# Variants of an antibody Fv designed against Paim-2

The target was the alpha-amylase inhibitor Paim-2 from Streptomyces.

Target sequence: SDASEPAPACVVMYESWRYTTAANNCADTVSVSVAYQDGATGPCATLPPGAVTTVGEGYLGEHGHPDHLALCPSS

Starting Fv, numbered sequentially along each chain: VH: QVQLVQSGAEVKKPGASVKVSCKASGYNFIFYTMNWVRQAPGQGLEWMGDIELLNGETQYDKKFQGRVTMTRDTSISTAYMELSRLRSDDTAVYYCARIPGGDPENGGMDVWGQGTTVTVSS VL: DIQMTQSPSFLSASVGDRVTITCRASQGIDSLLAWYQQKPEKAPKRLIYAATKLQSGVPSRFSGSGSGTEFTLTISSLQPEDFATYYCQQLSSYSITFGQGTKLEIK

Backbone model:
């Protein structure tokens, strides 16, 4: 739905077989979650500028291929 | 040209540690996993573990859990495998081998290093 | 862990023979299997990936088949340079495992 906004383009998603990784190339801290092609979403991760961090399972995982990163509210 | 070049042969005593390096060239290092596979004399291939070069995440075979550490230095396109508390049955050739991270079919180990012989003897 | 069992462990054959090596997984791995050739004192070389796809530069006499739990590597007409040890490998889980190997000797 429209409740979750796509992450800015400066947050780059890298997909691999075991891991989905996010790289925050933005100037600001960004919180994102993985949205998978099967409709599932991963947990919210907070990324400081320059962070390169695993944000979910890769495409061998339970939900297959990721589709995009979405903004998520930090708690 | 794509290649993986490993550090030279090592002779160690039981109880010591060994750290083998694997330097990559000719491709974008961080988009692969680096795998470590060993082969004792006359024996088969034994997967030890791997490291996702982009994010640094590791997976170790449970046989080596607690004795092996895999790291990388992305600034020099080099992966490392350190095996501690060596025993004589750790005598083997140790290989590094890459697996493409983004291949949807995950096609296996397409490029291997030349191997590093580690001999553990008293 | 997914266990990979190869058979036979040793195989002796003549040049020109058709050779078949099998690999069985302890659970389903779809087509996520590779085959390797290793000659003495050399690193392994990938022959087949995704169970059936031939690596570029590998002679067409090599072929792979199977899916799920049963897989086969076939050499349609054995050549003298095919004397080597062959390994299968699954890539279906976070842990990677190899078969124990099949040593192919030329009569």
């Amino acid at each position: 739905s429209d409740a979750s906004e796509p992450a800015p383009a400066c947050v780059v998603m890298y997909e691999s077989w075991r891991y989905t990784t996010a790289a925050n190339n933005c100037a600001d801290t960004v919180s994102v979650s993985v949205a998978y092609q099967d409709g599932a979403t991963g947990p919210c991760a907070t990324l400081p500028p320059g962070a390169v961090t695993t944000v979910g399972e890769g495409y061998l995982g339970e939900h297959g291929h990721p589709d995009h990163l979405a903004l998520c509210p930090s708690s | 040209q794509v290649q993986l070049v490993q550090s030279g042969a090592e002779v160690k005593k039981p109880g010591a540690s060994v750290k083998v390096s694997c330097k990559a060239s000719g491709y974008n290092f961080i988009f692969y996993t680096m795998n470590w596979v060993r082969q004792a004399p006359g024996q088969g291939l034994e997967w030890m573990g791997d490291i996702e070069l982009l994010n640094g995440e590791t997976q170790y075979d449970k046989k080596f859990q607690g004795r092996v550490t895999m790291t990388r230095d992305t600034s020099i396109s080099t992966a490392y495998m350190e095996l501690s508390r060596l025993r004589s049955d750790d005598t083997a050739v140790y290989y590094c081998a890459r697996i493409p991270g983004g291949d949807p079919e995950n096609g296996g180990m397409d490029v291997w290093g030349q191997g590093t012989t580690v001999t553990v003897s008293s | 862990d997914i266990q990979m069992t190869q058979s036979p462990s040793f195989l002796s054959a003549s040049v020109g023979d058709r050779v078949t090596i099998t690999c069985r997984a302890s659970q389903g791995i779809d087509s996520l299997l590779a085959w390797y050739q290793q000659k003495p004192e050399k690193a392994p070389k990938r022959l087949i990936y995704a169970a059936t796809k031939l690596q570029s530069g590998v002679p067409s006499r090599f072929s792979g088949s199977g899916s799920g739990t049963e897989f086969t590597l076939t050499i349609s007409s054995l050549q003298p340079e095919d004397f080597a040890t062959y390994y299968c490998q699954q890539l279906s889980s976070y842990s990677i495992t190899f078969g124990q190997g099949t040593k192919l000797e030329i009569k």

All structures, and every gain, loss or neutral effect described here, were computed rather than measured.

## 1. VH Phe31Tyr and VH Asp103Ile

The variant combining VH Phe31Tyr (CDR-H1) with VH Asp103Ile (CDR-H3) ranked lower than the starting Fv, which remained the parent sequence. VH Phe31 had rested against target Tyr14, and VH Asp103 had made a backbone hydrogen bond to target Tyr59. The variant could not be placed reliably on the target, so the cause was unresolved.

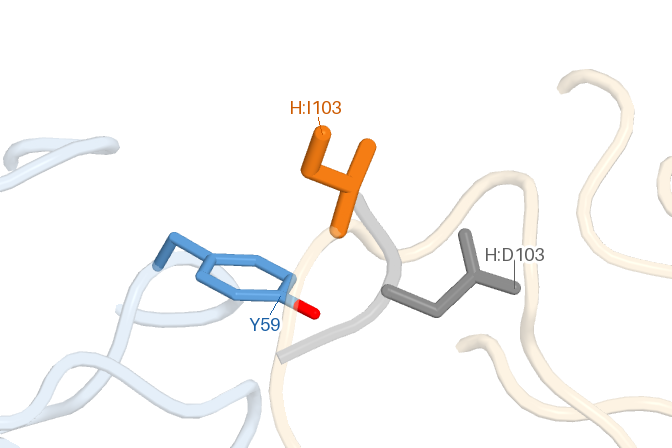
VH Asp103Ile near target Tyr59, with the old side chain gray, the new one orange and the target residue blue. These views use one predicted model apiece and draw its polar contacts as dashes; a bond that most other predictions lack is treated as absent in the text.

## 2. VH Asp50Trp and VL Ile96Trp

VH Asp50Trp (CDR-H2) with VL Ile96Trp (CDR-L3) scored far below the parent sequence. VH Asp50 had formed a salt bridge with target Arg18, while VL Ile96 had touched target Trp17. No dependable complex emerged, but tryptophan cannot supply the negative charge, and two large rings may have crowded the site.

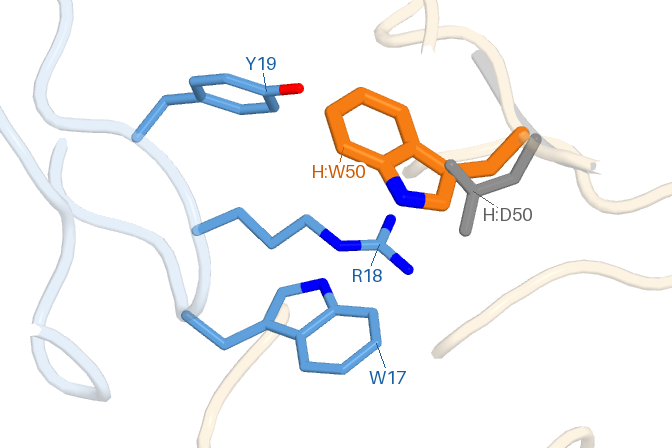
VH Asp50Trp overlaid on the parent pose, with target Trp17, Arg18 and Tyr19.

## 3. VH Leu54Trp and VL Ser95Ala

Pairing VH Leu54Trp (CDR-H2) with VL Ser95Ala (CDR-L3) was predicted to be very harmful. VH Leu54 had nestled against target strand residues Tyr14, Thr21 and Val52, whereas VL Ser95 had only grazed target Arg18. Tryptophan may have been too large for that patch, although its position was uncertain and neither edit was tested alone.

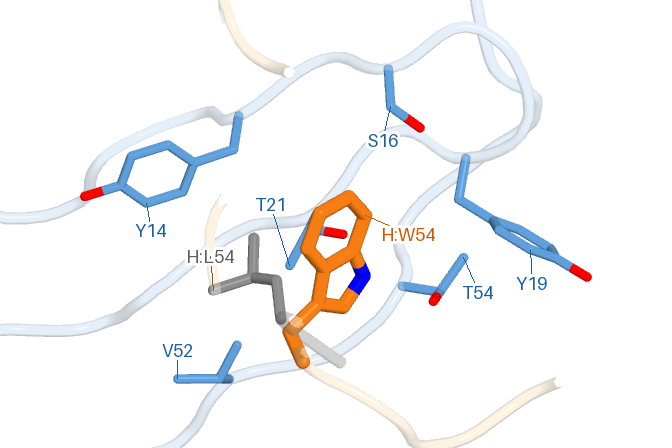
VH Leu54Trp among target residues including Tyr14, Thr21 and Val52.

## 4. VH Glu52Ala and VH Asn106Val

With VH Glu52Ala (CDR-H2) and VH Asn106Val (CDR-H3), the Fv ranked far worse. VH Glu52 had lain against target Tyr19, and VH Asn106 had lacked a stable target contact. Shortening the glutamate seemed the likelier cause, but there was no trustworthy structure to confirm it.

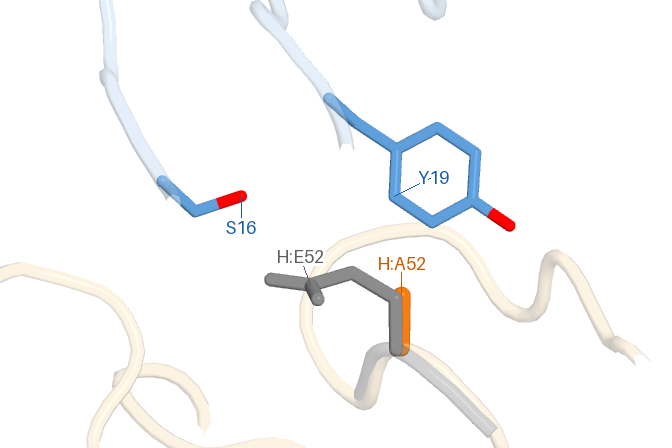
VH Glu52Ala overlaid on the parent pose, with target Ser16 and Tyr19.

## 5. VH Gly102Thr and VL Ile96Leu

VH Gly102Thr (CDR-H3) with VL Ile96Leu outperformed the parent sequence in silico, and both edits were carried forward. VH Gly102 had only brushed target Glu15 and Tyr59, whereas the threonine made a backbone hydrogen bond to that tyrosine. VL Leu96 preserved the packing against target Trp17.

Elsewhere, VH Glu52 gained a hydrogen bond to target Ser16, while VL Tyr94 lost its packing against target Arg18 and its bond to that residue's backbone. A less flexible CDR-H3 or a better-fitting leucine could have explained the gain.

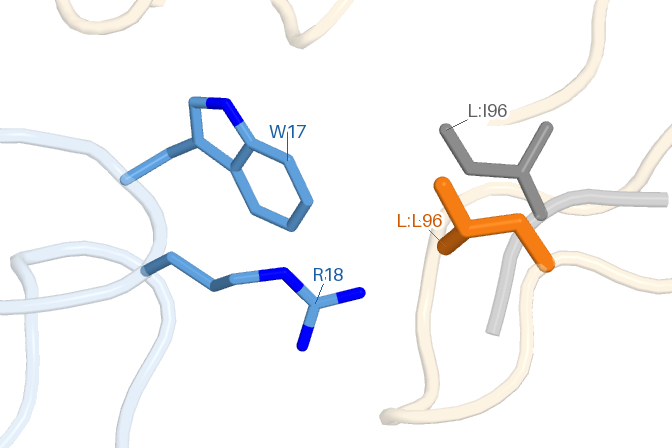
VL Ile96Leu beside target Trp17 and Arg18.

## 6. VH Thr33Asn and VH Glu57Arg

VH Thr33Asn (CDR-H1) plus VH Glu57Arg (CDR-H2) scored far below the new parent sequence. There, VH Thr33 had lightly touched target Trp17, and VH Glu57 had contacted target Tyr19 and hydrogen-bonded to target Thr54. Without a credible pose, the effects of the more polar amide and the charge reversal could not be separated.

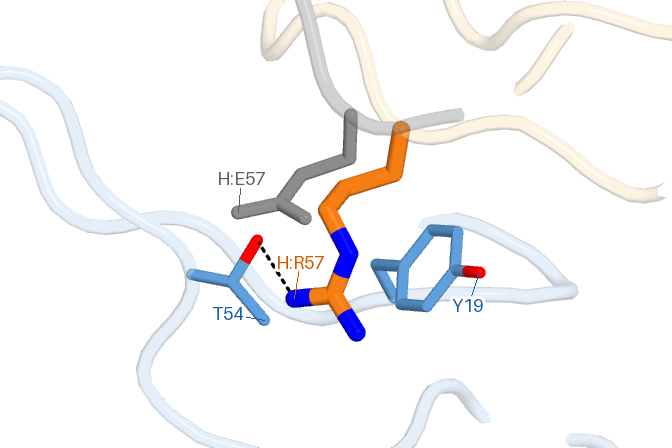
VH Glu57Arg with target Tyr19 and Thr54.

## 7. VH Glu52Gln

The single edit VH Glu52Gln ranked far lower. The glutamate had hydrogen-bonded to target Ser16 and leaned on target Tyr19; the glutamine's contacts could not be established. Because the two side chains are almost the same size, the result suggested that the charged carboxylate itself mattered, perhaps as the stronger hydrogen-bond acceptor.

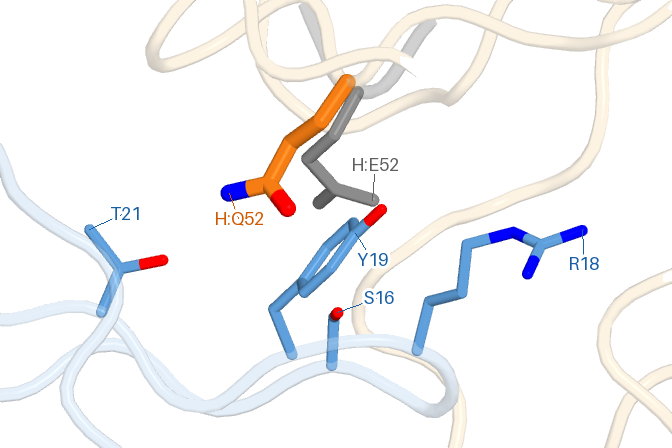
VH Glu52Gln overlaid on the parent pose, with target Ser16, Arg18, Tyr19 and Thr21.

## 8. VH Gly101Ala and VH Gly107Leu

Together, the CDR-H3 edits VH Gly101Ala and VH Gly107Leu were predicted to be helpful, and both entered the parent sequence. VH Ala101 kept the glycine's main-chain hydrogen bond with target Trp17, added packing there and made a backbone hydrogen bond to target Tyr59. VH Leu107 also reached target Trp17, from a position that had lacked steady contact.

VH Pro104, VL Leu91 and VL Tyr94 gained packing against target Tyr59, Trp17 and Arg18, respectively. VH Asp103 lost its bond to target Tyr59, and VH Asn106 lost its contact with target Trp17. Fuller nonpolar enclosure of the tryptophan plausibly outweighed those losses.

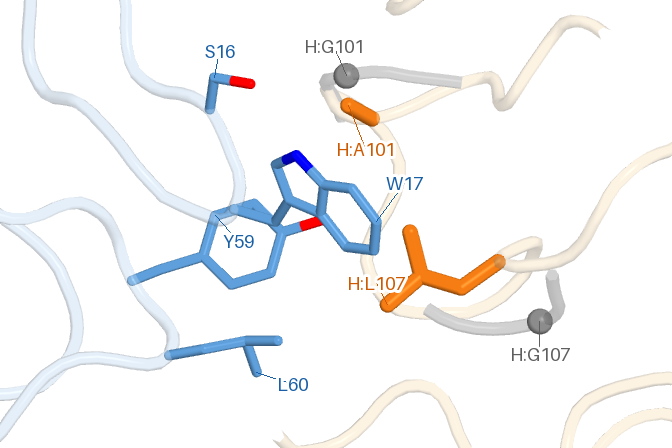
VH Gly101Ala and VH Gly107Leu with target Ser16, Trp17, Tyr59 and Leu60.

## 9. VH Leu54Ala and VL Leu91Thr

VH Leu54Ala with VL Leu91Thr (CDR-L3) greatly underperformed in silico. VH Leu54 had covered target Tyr14, Thr21 and Val52, and VL Leu91 had flanked target Trp17. The new arrangement was uncertain, but both edits removed hydrophobic surface, which probably left one or both patches underfilled.

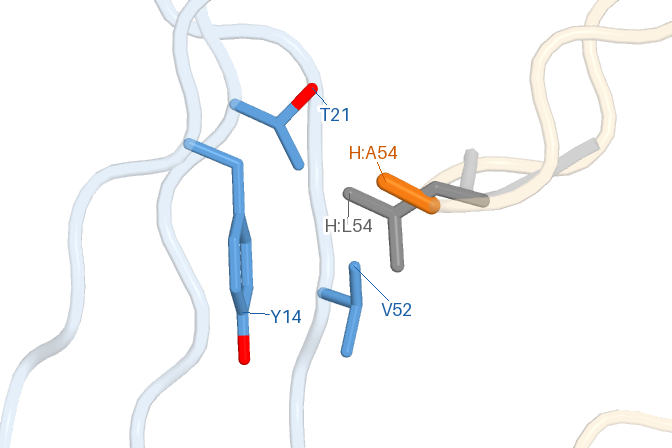
VH Leu54Ala facing target Tyr14, Thr21 and Val52.

## 10. VH Glu57Thr

On its own, VH Glu57Thr ranked worse than the parent sequence. Threonine retained both the packing against target Tyr19 and the hydrogen bond to target Thr54. However, VH Gln59 no longer packed against target Arg18, nor VH Ala101 against target Trp17, suggesting that the shorter, branched side chain had subtly shifted the wider interface.

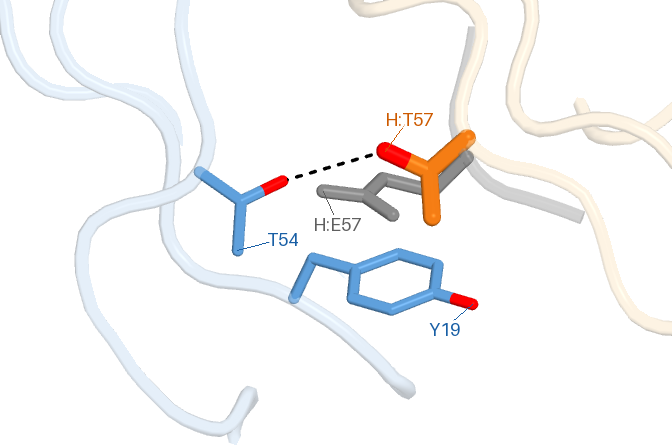
VH Glu57Thr beside target Tyr19 and Thr54.

## 11. VH Glu52Asn and VH Pro104Tyr

The combination of VH Glu52Asn and VH Pro104Tyr (CDR-H3) was predicted to be strongly harmful. VH Glu52 had engaged target Ser16 and Tyr19, and VH Pro104 had rested on target Tyr59. No reliable geometry was obtained; losing the carboxylate, the proline's constraint on the loop, or both could have been responsible.

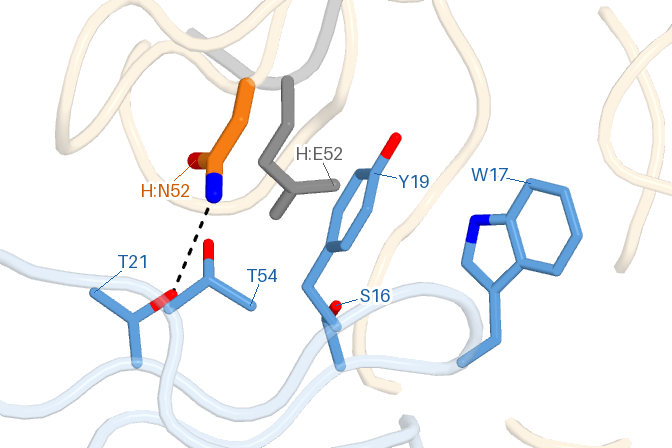
VH Glu52Asn among target residues including Ser16, Trp17 and Tyr19.

## 12. VH Thr33Ser and VH Glu57Arg

VH Thr33Ser with VH Glu57Arg was predicted to be harmless, ranking about level with the parent sequence, which was retained. Serine still contacted target Trp17, and arginine reproduced the glutamate's contacts with target Tyr19 and Thr54. Hydrogen bonds from VH Asn55 to target Thr54 and from VH Gln59 to target Tyr19 disappeared, as did VL Leu91's contact with target Trp17.

A negative charge at VH position 57 thus appeared dispensable. This pointed toward VH Thr33Asn as the problem in variant 6, although that variant had a different parent sequence.

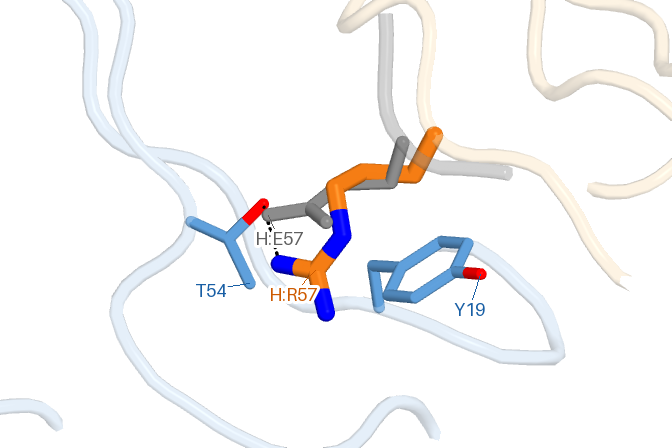
VH Glu57Arg near target Tyr19 and Thr54.

## 13. VH Ala101Val

The variant carrying only VH Ala101Val scored above the parent sequence and replaced it. Valine kept the backbone hydrogen bonds with target Trp17 and Tyr59, and packed against target Ser16 as well as Trp17. Its two additional methyl groups probably filled space along this target loop, although VH Ile99 lost contact with the tryptophan.

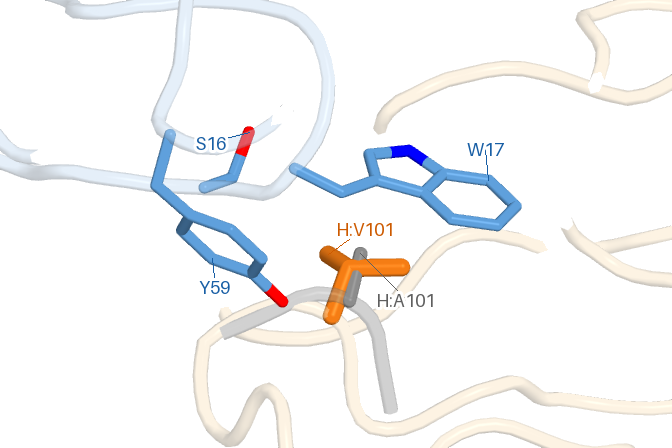
VH Ala101Val with target Ser16, Trp17 and Tyr59.

## 14. VH Gln59Met and VH Val101Ile

VH Gln59Met (CDR-H2) plus VH Val101Ile underperformed in silico. Methionine stayed against target Arg18 but lacked the glutamine's hydrogen bond to target Tyr19. Isoleucine kept the contacts with target Ser16 and Tyr59, yet lost both packing and the main-chain bond with target Trp17, from which VL Leu91 also parted. The missing amide, excess bulk at VH position 101, or both may have contributed.

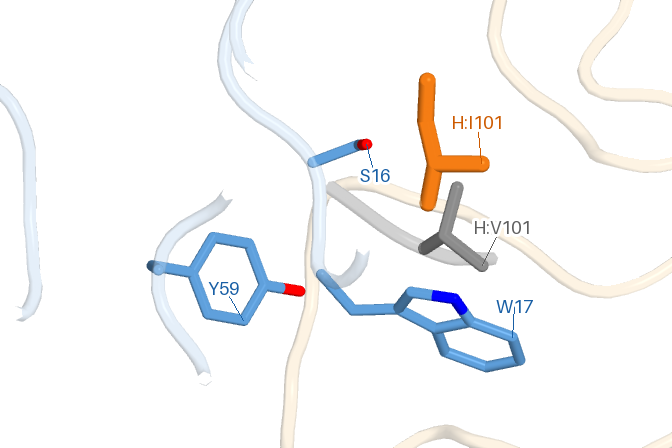
VH Val101Ile beside target Ser16, Trp17 and Tyr59.

## 15. VH Glu52Ile and VH Glu57Val

An Fv bearing VH Glu52Ile and VH Glu57Val ranked far worse. Both glutamates had lain against target Tyr19, while hydrogen-bonding to target Ser16 and Thr54, respectively. The complex could not be modelled with confidence, but neither hydrocarbon side chain could have made those bonds, a likely reason for the decline.

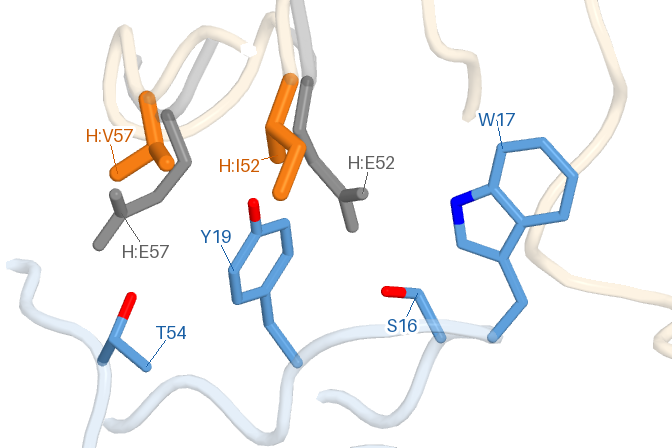
VH Glu52Ile and VH Glu57Val overlaid on the parent pose, with target Ser16, Trp17, Tyr19 and Thr54.

## 16. VH Glu57Val and VH Leu107Tyr

VH Glu57Val with VH Leu107Tyr scored far below the parent sequence. Valine still touched target Tyr19, but target Thr54 lost its hydrogen bonds to both this position and VH Asn55. Tyrosine contacted target Trp17 as the leucine had, and VH Ile99 regained contact there, while VH Gln59 stopped packing against target Arg18. The lost polar bonds offered one explanation, though a cost from the larger ring was not excluded.

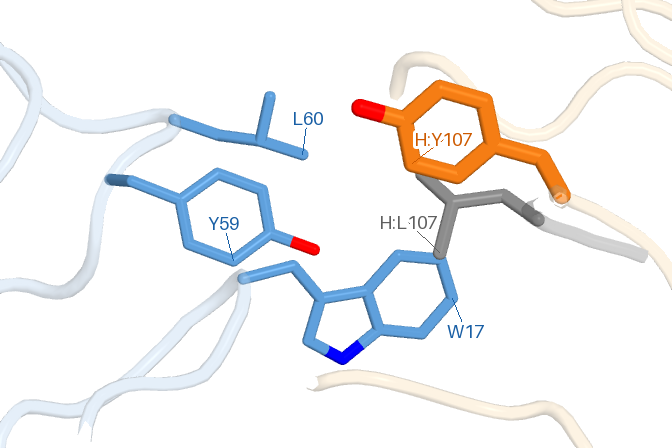
VH Leu107Tyr with target Trp17, Tyr59 and Leu60.

## 17. VH Glu57Leu and VH Leu107Asn

Combining VH Glu57Leu with VH Leu107Asn was predicted to be very harmful. The first edit removed a hydrogen-bonding partner of target Thr54, and the second put a polar amide where leucine had met target Trp17. Either could have mattered, and the new contacts remained undetermined.

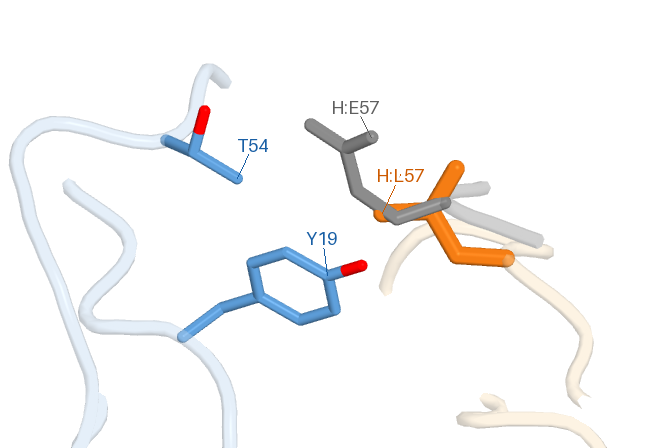
VH Glu57Leu near target Tyr19 and Thr54.

## Final design and predicted preferences

Variant 13 was the best overall and ranked far higher than the starting Fv, with moderate confidence in its predicted interface. It carried VH Gly101Val, VH Gly102Thr, VH Gly107Leu and VL Ile96Leu.

Final sequence: VH: QVQLVQSGAEVKKPGASVKVSCKASGYNFIFYTMNWVRQAPGQGLEWMGDIELLNGETQYDKKFQGRVTMTRDTSISTAYMELSRLRSDDTAVYYCARIPVTDPENLGMDVWGQGTTVTVSS VL: DIQMTQSPSFLSASVGDRVTITCRASQGIDSLLAWYQQKPEKAPKRLIYAATKLQSGVPSRFSGSGSGTEFTLTISSLQPEDFATYYCQQLSSYSLTFGQGTKLEIK

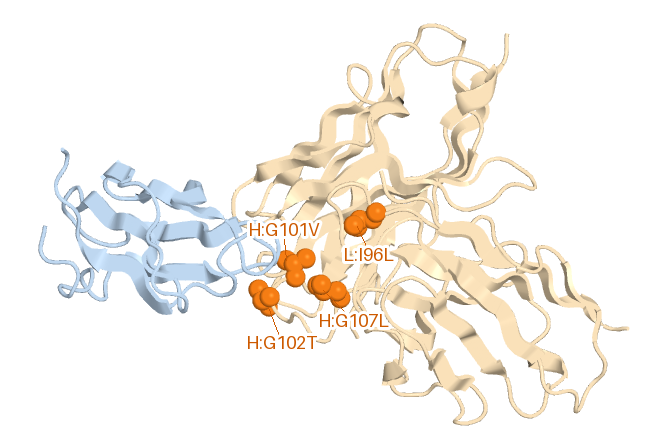
The final complex, with the target pale blue, the Fv pale orange and side chains that differ from the start as orange spheres.

The predictions favored surrounding target Trp17 with medium-sized aliphatic side chains: VH Val101, VH Leu107, VL Leu91 and VL Leu96, alongside a small hydroxyl residue at VH position 33. Only the valine's benefit was isolated. In CDR-H2, they favored keeping VH Asp50 opposite target Arg18, the VH Glu52 carboxylate at target Ser16, and VH Leu54 over target Tyr14, Thr21 and Val52. VH position 57 appeared to suit a long polar side chain that could bond to target Thr54, flanked by the hydrogen-bonding amides of VH Asn55 and Gln59.

The predictions disfavored every tested replacement of VH Glu52, even glutamine. Paired edits also argued against nonpolar residues at VH position 57, much larger or smaller residues at VH position 54, and bulky aromatics or polar substitutes for the aliphatic residues around target Trp17.